Side-chain substitutions in a nanobody against a DUF5619 protein

The target is a DUF5619 domain-containing protein from Desulfobulbaceae: MQDVALSIVGLDLNWDLARDLAYRLAAQDNEDPMLVSWFDVSTGKFSPSCCKCQIQDGAAWEVYGKNHGGRYRISVNDDTYVFIYT

The starting nanobody is: QVKLEESGGGLVQAGGSLRLSCAASGSLSSFGFVGWFRQAPGKEREFVADINIRDDQTYYADSVKGRFTIYRDNYKNTVYLQMNSLKPEDTAVYYCNANSRNMREEYWGQGTQVTVSS

In silico complex, binder last:
């Protein structure tokens, strides 16, 4: 899974904007990238809401994304939002 | 409003088989992943299996690989979990779970009890 970092300055970042930008980066080599998992630091929310992963040494959303065909881990503003895309 | 209805649970002896069904009230194409979690008494809910609706890729917890098979029927808007070689440790309430395609929304069924006796 490839790490990609994006930094946005001068705009009020929210989940929808961050997701749209992450989508465009994932779409550069994939006609139809699928969002597999995400994390939002500002709310503490993530998807999918896995209560327990088989491996306890990582965040549930990150382990899920890696194990479900994630190709890109797209970090927006130093992990303020993270999106895992196919 | 999306609704998920599980069925097919019950009591079975170790080594037996069951097939769980998760019927969606709408088209499966509205989802990203559809699958199953389970929760045993005194334990946290854990991932069992799911299927990517777009490409039919399937994913399994290590504890069920080789014994459980997930698949779908688009005409019935239903996802199935075939559970073979059942063990007492598979005893749990099994919940159907679905995520919207944009992964913003998550839906849960009410659960179906599976009990495996020795």
């Amino acid at each position: 899974m490839q790490d990609v970092a994006l930094s946005i300055v001068g705009l009020d970042l929210n989940w929808d904007l961050a997701r749209d930008l992450a989508y465009r980066l994932a779409a550069q080599d994939n006609e139809d990238p699928m969002l597999v998992s995400w994390f939002d630091v500002s709310t503490g929310k993530f998807s999918p809401s896995c209560c327990k992963c088989q491996i306890q040494d990582g965040a549930a959303w990150e382990v899920y994304g890696k194990n479900h065909g994630g190709r890109y881990r797209i970090s927006v503003n130093d992990d303020t939002y993270v999106f895992i895309y196919t | 409003q999306v609704k998920l209805e599980e069925s097919g649970g019950g009591l079975v002896q170790a080594g037996g088989s069951l097939r769980l069904s998760c019927a969606a009230s709408g088209s499966l194409s509205s989802f990203g992943f559809v699958g199953w979690f389970r929760q045993a008494p005194g334990k946290e809910r854990e991932f069992v299996a799911d299927i990517n609706i777009r490409d039919d890729q399937t994913y399994y917890a290590d504890s069920v690989k080789g014994r459980f098979t997930i698949y779908r029927d688009n005409y019935k808007n239903t996802v199935y979990l075939q559970m073979n070689s059942l063990k007492p440790e598979d005893t749990a309430v099994y919940y159907c779970n679905a995520n919207s395609r944009n992964m913003r929304e998550e839906y849960w069924g009410q659960g179906t009890q599976v009990t495996v006796s020795s």

The site spans the target's Asp32–Trp38 and Ser47–Cys50 stretches, together with helical residues including Trp15, Asp16, Tyr64 and His68. Numbering is sequential along each chain, with no antibody scheme, and substitutions always refer to the binder. All structures and binding changes here are computed, not measured in a laboratory. Each round is compared with the parent sequence, the best design so far.

Round 1. Gly32Ser alters a CDR1 residue that grazes target Met34, and Asp50Pro removes CDR2 hydrogen bonds to target Tyr64 and His68. When both are introduced, the predicted complex is much weaker, and no reliable pose emerges. Proline cannot make those bonds, a plausible cause, although the serine may contribute.

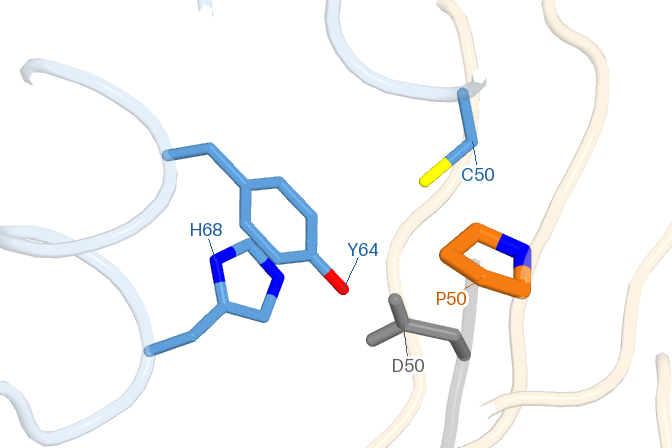
Asp50Pro near target Cys50, Tyr64 and His68, with the old side chain gray, the new one orange and target residues blue. Here and below, any dashes link polar atoms that lie close in one sampled model; the text follows the consensus of the predictions, so the two can differ.

Round 2. Gly32Asn is paired with Arg54Lys, in CDR2, where arginine touches target Met34 and makes a salt bridge and backbone hydrogen bond with target Asp32. The variant is predicted to bind more avidly and becomes the parent sequence. Asn32 packs against target Met34 and hydrogen-bonds to the Leu35 backbone, while Lys54 keeps the backbone bond without the salt bridge. The added anchor may explain the gain, but neither substitution is isolated.

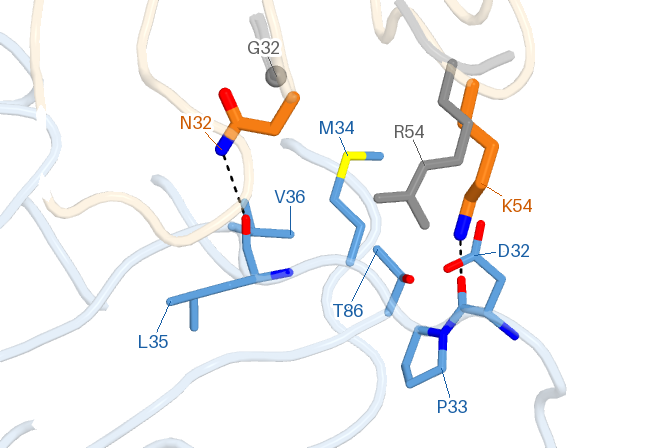
Gly32Asn and Arg54Lys beside target Asp32, Met34 and Leu35.

Round 3. Met103Leu and Glu106Arg both alter CDR3. The methionine lies against target Leu35–Trp38, Ser47 and Pro48, and the glutamate hydrogen-bonds to target Ser49. Were the binder to take on both, the expected result would be a large loss of binding. No dependable pose is found, so the effects of branching and charge reversal cannot be separated.

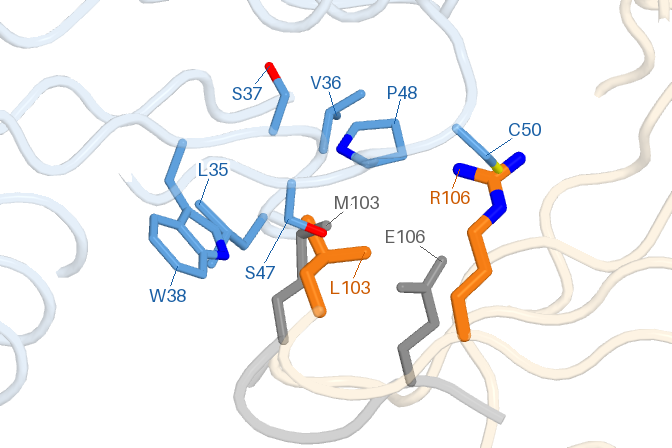
Met103Leu and Glu106Arg near target Leu35–Trp38, Ser47 and Pro48.

Round 4. Arg101Leu, which removes a CDR3 salt bridge to target Asp32, accompanies Met103Leu at the methionine's broad contact patch. The predicted outcome for binding is a decline. The pose shifts: Leu101 takes over target Leu35, Val36 and Ser47, while Leu103 has no lasting contact. Leucine at 101 apparently makes a poor stand-in for the methionine on this patch.

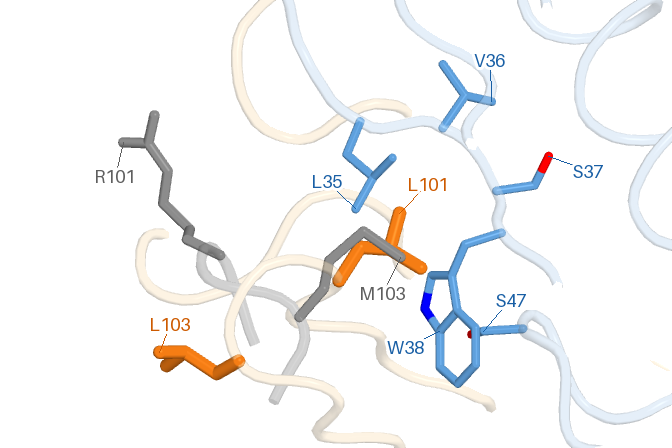
Arg101Leu and Met103Leu near target Leu35–Trp38 and Ser47, with the old binder laid onto the new pose.

Round 5. Phe33His replaces a CDR1 ring that rests on target Val36 and His68. It greatly weakens predicted binding, leaving no trustworthy pose. Histidine is aromatic but smaller and more polar, which suggests that this spot needs a large nonpolar surface.

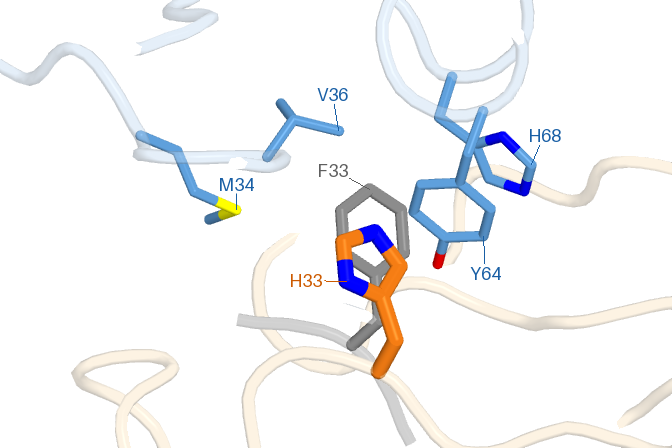
Phe33His among target Met34, Val36, Tyr64 and His68.

Round 6. Met103Leu is combined with Glu106His, altering the packing along target Leu35–Trp38 and the hydrogen bond to target Ser49. With these in place, predicted binding falls. Leu103 keeps most of the methionine's contacts, and His106 turns to target Ser47 and Pro48. The contacts offer no clear explanation, though all three variants carrying Leu103 fare poorly.

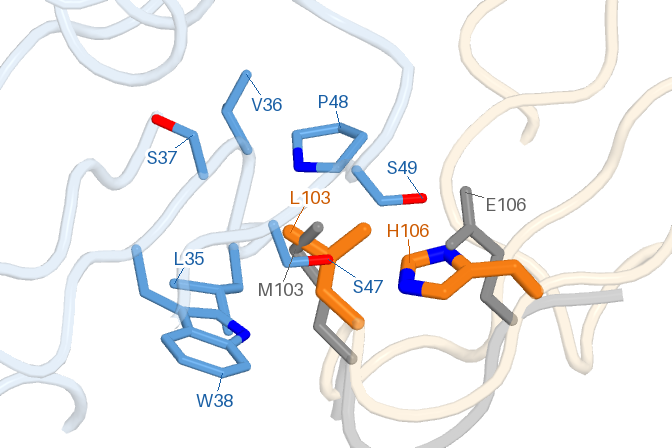
Met103Leu and Glu106His near target Leu35–Trp38 and Ser47–Ser49.

Round 7. Phe33Met removes the ring on target Val36 and His68, and Asn99Gly removes a CDR3 side chain that brushes target Ser47 and Pro48. When both are introduced, the modelled complex is weaker. Met33 retains only His68, and Gly99 makes no persistent contact. Methionine may cover too little of the target, or glycine may loosen the loop.

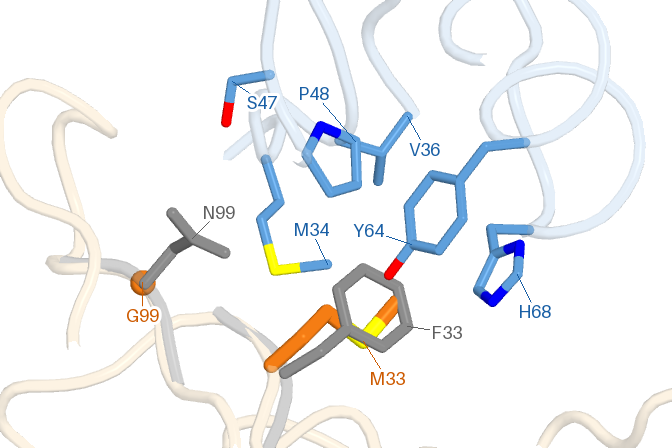
Phe33Met and Asn99Gly near target Val36, Ser47, Pro48 and His68.

Round 8. Asp50Gly deletes the carboxylate that hydrogen-bonds to target Tyr64 and His68. The variant is expected to bind far less avidly than the parent sequence, and its pose is unresolved. Because the substitution stands alone, it points to those bonds as a main anchor.

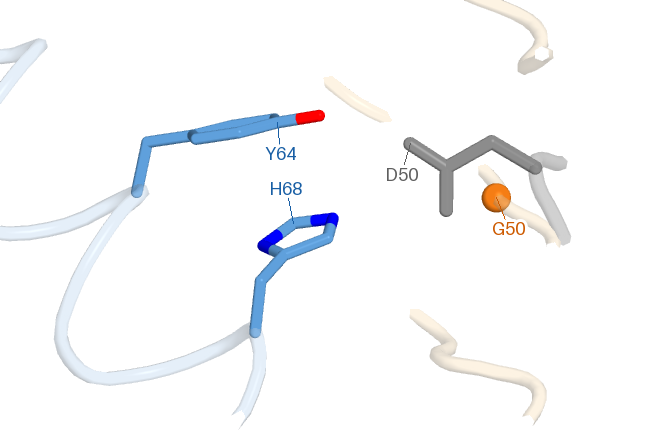
Asp50Gly opposite target Tyr64 and His68.

Round 9. Asn52Tyr and Tyr59His change CDR2 residues that touch target Met34 and His68, respectively. Were the binder to adopt them, predicted binding would drop sharply. His59 still meets target His68, and Tyr52 adds contacts with Tyr64 and His68. However, binder Phe33 loses target Val36 and His68, suggesting that the bulky tyrosine crowds it out.

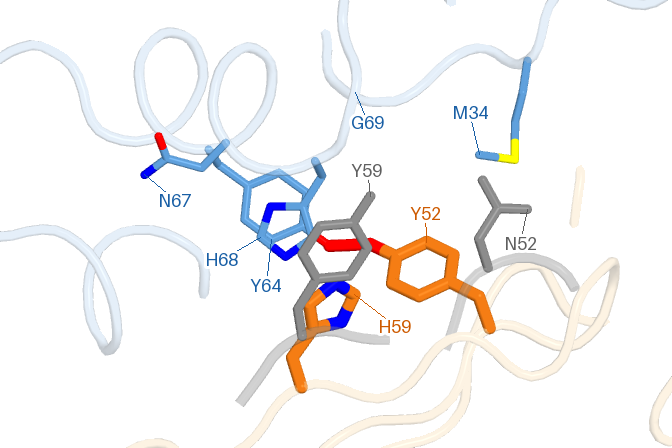
Asn52Tyr and Tyr59His near target Met34, Tyr64, Asn67 and His68.

Round 10. Asn32Leu replaces the amide that contacts target Met34 and hydrogen-bonds to the Leu35 backbone. The computed outcome is a decline in binding. Leucine only skims those residues, and two bonds to target Asp32 also disappear. The side chains are similar in size, so hydrogen bonding is probably what matters.

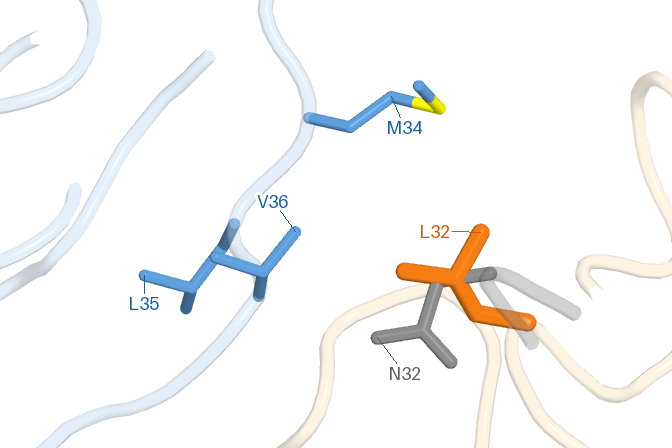
Asn32Leu beside target Met34, Leu35 and Val36.

Round 11. Arg104His alters a CDR3 residue that lies on target Trp15 and forms a salt bridge with Asp16. The substitution weakens predicted binding. Histidine keeps both partners, but the salt bridge becomes a hydrogen bond, so a full positive charge appears useful here.

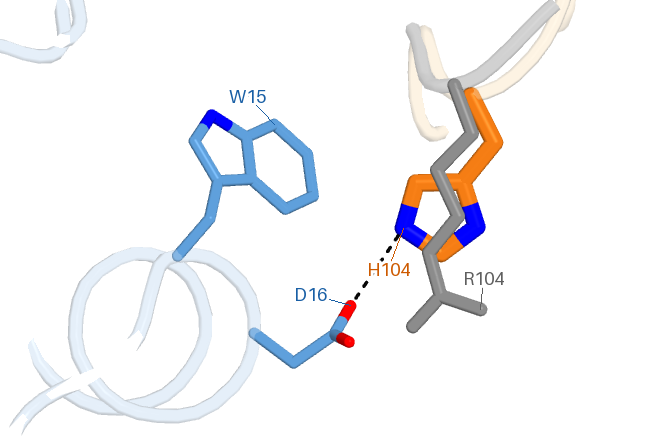
Arg104His beside target Trp15 and Asp16.

Round 12. Asp50Glu lengthens by one carbon the side chain that hydrogen-bonds to target Tyr64 and His68. With glutamate in place, predicted binding rises, and this variant becomes the parent sequence. Both bonds persist, and Glu50 also packs against target Tyr64. The longer reach probably seats the carboxylate more comfortably.

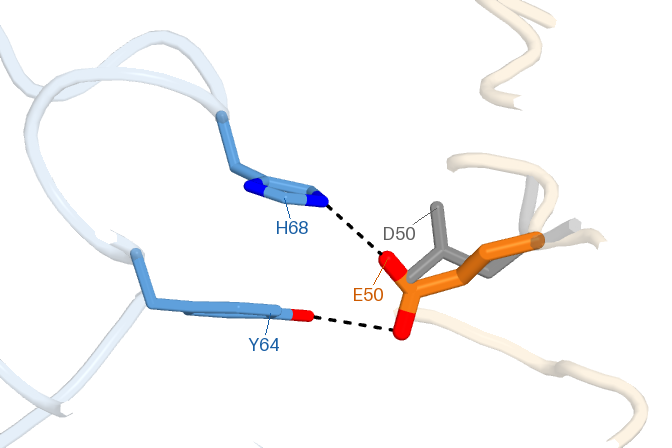
Asp50Glu opposite target Tyr64 and His68.

Round 13. Met103Phe replaces the side chain spanning target Leu35–Trp38, Ser47 and Pro48, at a position whose backbone hydrogen-bonds to Trp38. When it is introduced, the predicted complex is weaker. The ring reaches target Trp15, but the backbone bond is lost, as is the contact of binder Arg104 with Trp15. A flexible, unbranched chain seems to fit this patch best.

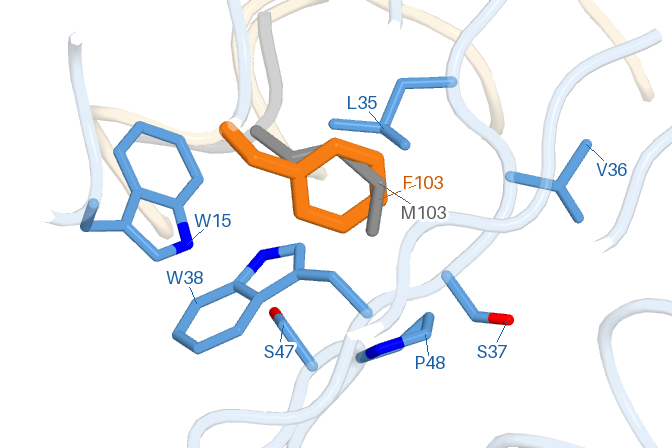
Met103Phe among target Trp15, Leu35–Trp38, Ser47 and Pro48.

Round 14. Asn99Pro removes an amide that now hydrogen-bonds to target Ser47. The variant is predicted to bind about as well as the parent sequence and is not carried forward. Pro99 rests on target Pro48, while binder Glu106 picks up a bond to Ser47, perhaps compensating.

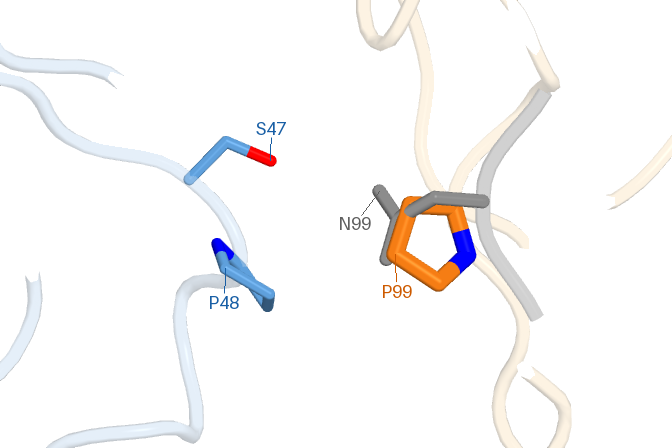
Asn99Pro beside target Ser47 and Pro48.

Round 15. Glu50Met removes the carboxylate at target Tyr64 and His68, and Lys54Arg changes a residue now salt-bridged to target Asp32. Were both adopted, the expected result would be a severe loss of binding, with no credible pose. Arginine is accommodated in the starting design, so suspicion falls on methionine, which offers length without a carboxylate.

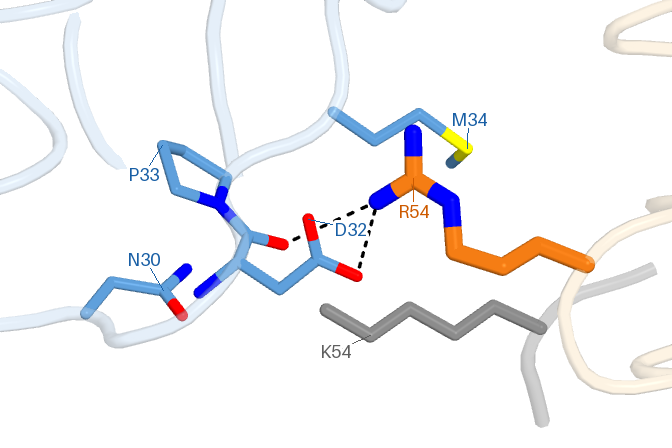
Lys54Arg near target Asn30, Asp32, Pro33 and Met34.

Round 16. Phe33Asp replaces the ring against target Met34, Val36 and His68, while Asn102Gly trims a CDR3 residue in light contact with target Trp15, Arg19 and Leu35. The predicted outcome is a steep decline, and the binder cannot be placed reliably. Burying a charge among nonpolar residues is the likelier cause, although the glycine is not tested separately.

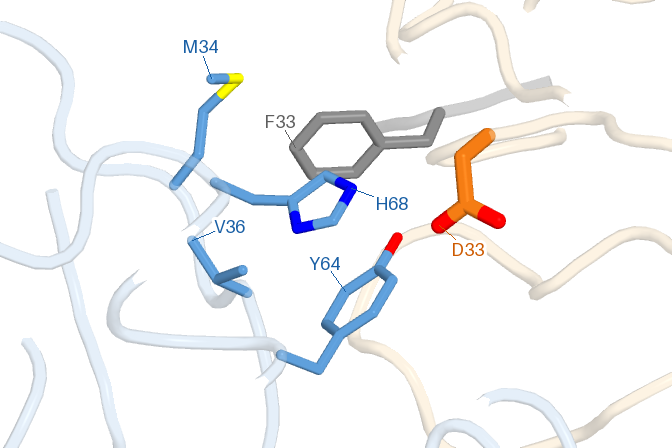
Phe33Asp among target Met34, Val36, Tyr64 and His68.

Round 17. Asn52Ser and Glu106Asp shorten side chains that respectively graze target Met34 and hydrogen-bond to target Ser49. Together they weaken predicted binding. Both contacts survive, but binder Met103 loses packing on target Ser37 and Trp38, and binder Arg101 loses its salt bridge. CDR3 may be slightly unseated, with neither substitution clearly responsible.

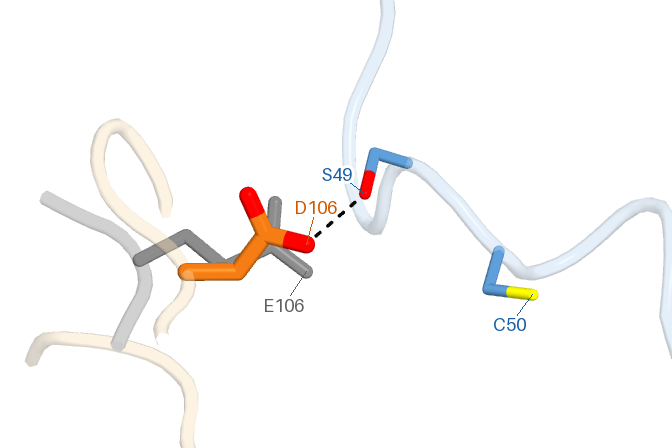
Glu106Asp near target Ser49 and Cys50.

Round 18. Arg101Phe removes that residue's salt bridge to target Asp32. With phenylalanine in place, predicted binding stays about level, and the parent sequence is retained. The ring settles on target Met34, so nonpolar packing can apparently replace this charge pair.

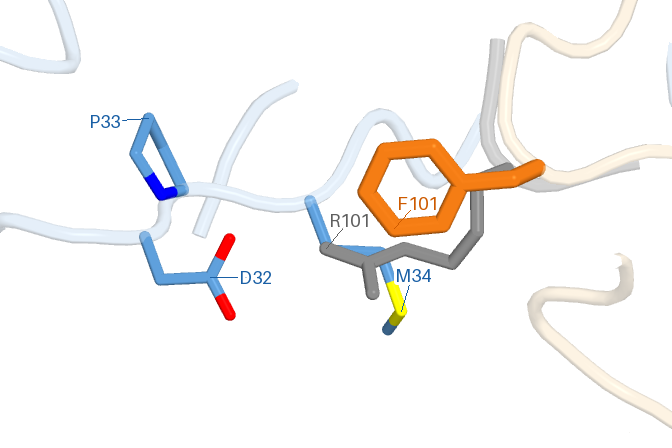
Arg101Phe near target Asp32, Pro33 and Met34.

The best design carries Gly32Asn, Asp50Glu and Arg54Lys. It is predicted to bind far better than the starting nanobody, although confidence in its modelled interface is only moderate.

Its sequence is: QVKLEESGGGLVQAGGSLRLSCAASGSLSSFNFVGWFRQAPGKEREFVAEINIKDDQTYYADSVKGRFTIYRDNYKNTVYLQMNSLKPEDTAVYYCNANSRNMREEYWGQGTQVTVSS

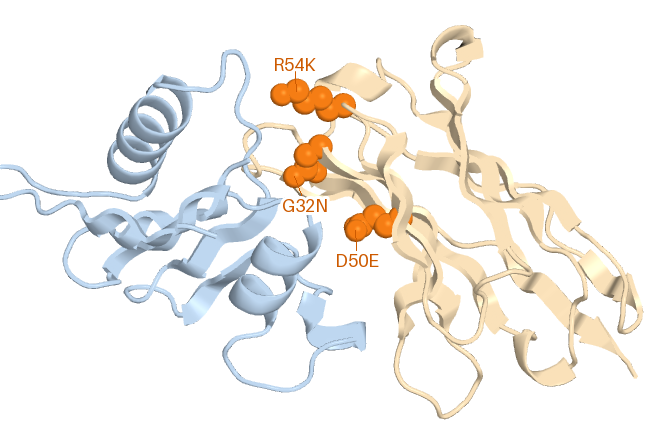
The whole final complex, with the target pale blue, the binder pale orange and side chains that differ from the start as orange spheres.

Against this target, the predictions favor a carboxylate at binder position 50, preferably glutamate, facing target Tyr64 and His68, and phenylalanine at 33 against target Met34, Val36 and His68. They favor methionine at 103 along target Leu35–Trp38, asparagine at 32 to bond with the target's Leu35 backbone, and arginine at 104 for target Trp15 and Asp16. Lysine at 54 and glutamate at 106 complement target Asp32 and Ser49, though neither is tested alone. Position 99 tolerates proline, and 101 tolerates phenylalanine. The predictions argue against removing the acid at 50, putting a polar residue at 33, or using a branched or aromatic side chain at 103, and more tentatively against bulk at 52. Added contacts seem to help only when these anchors stay seated.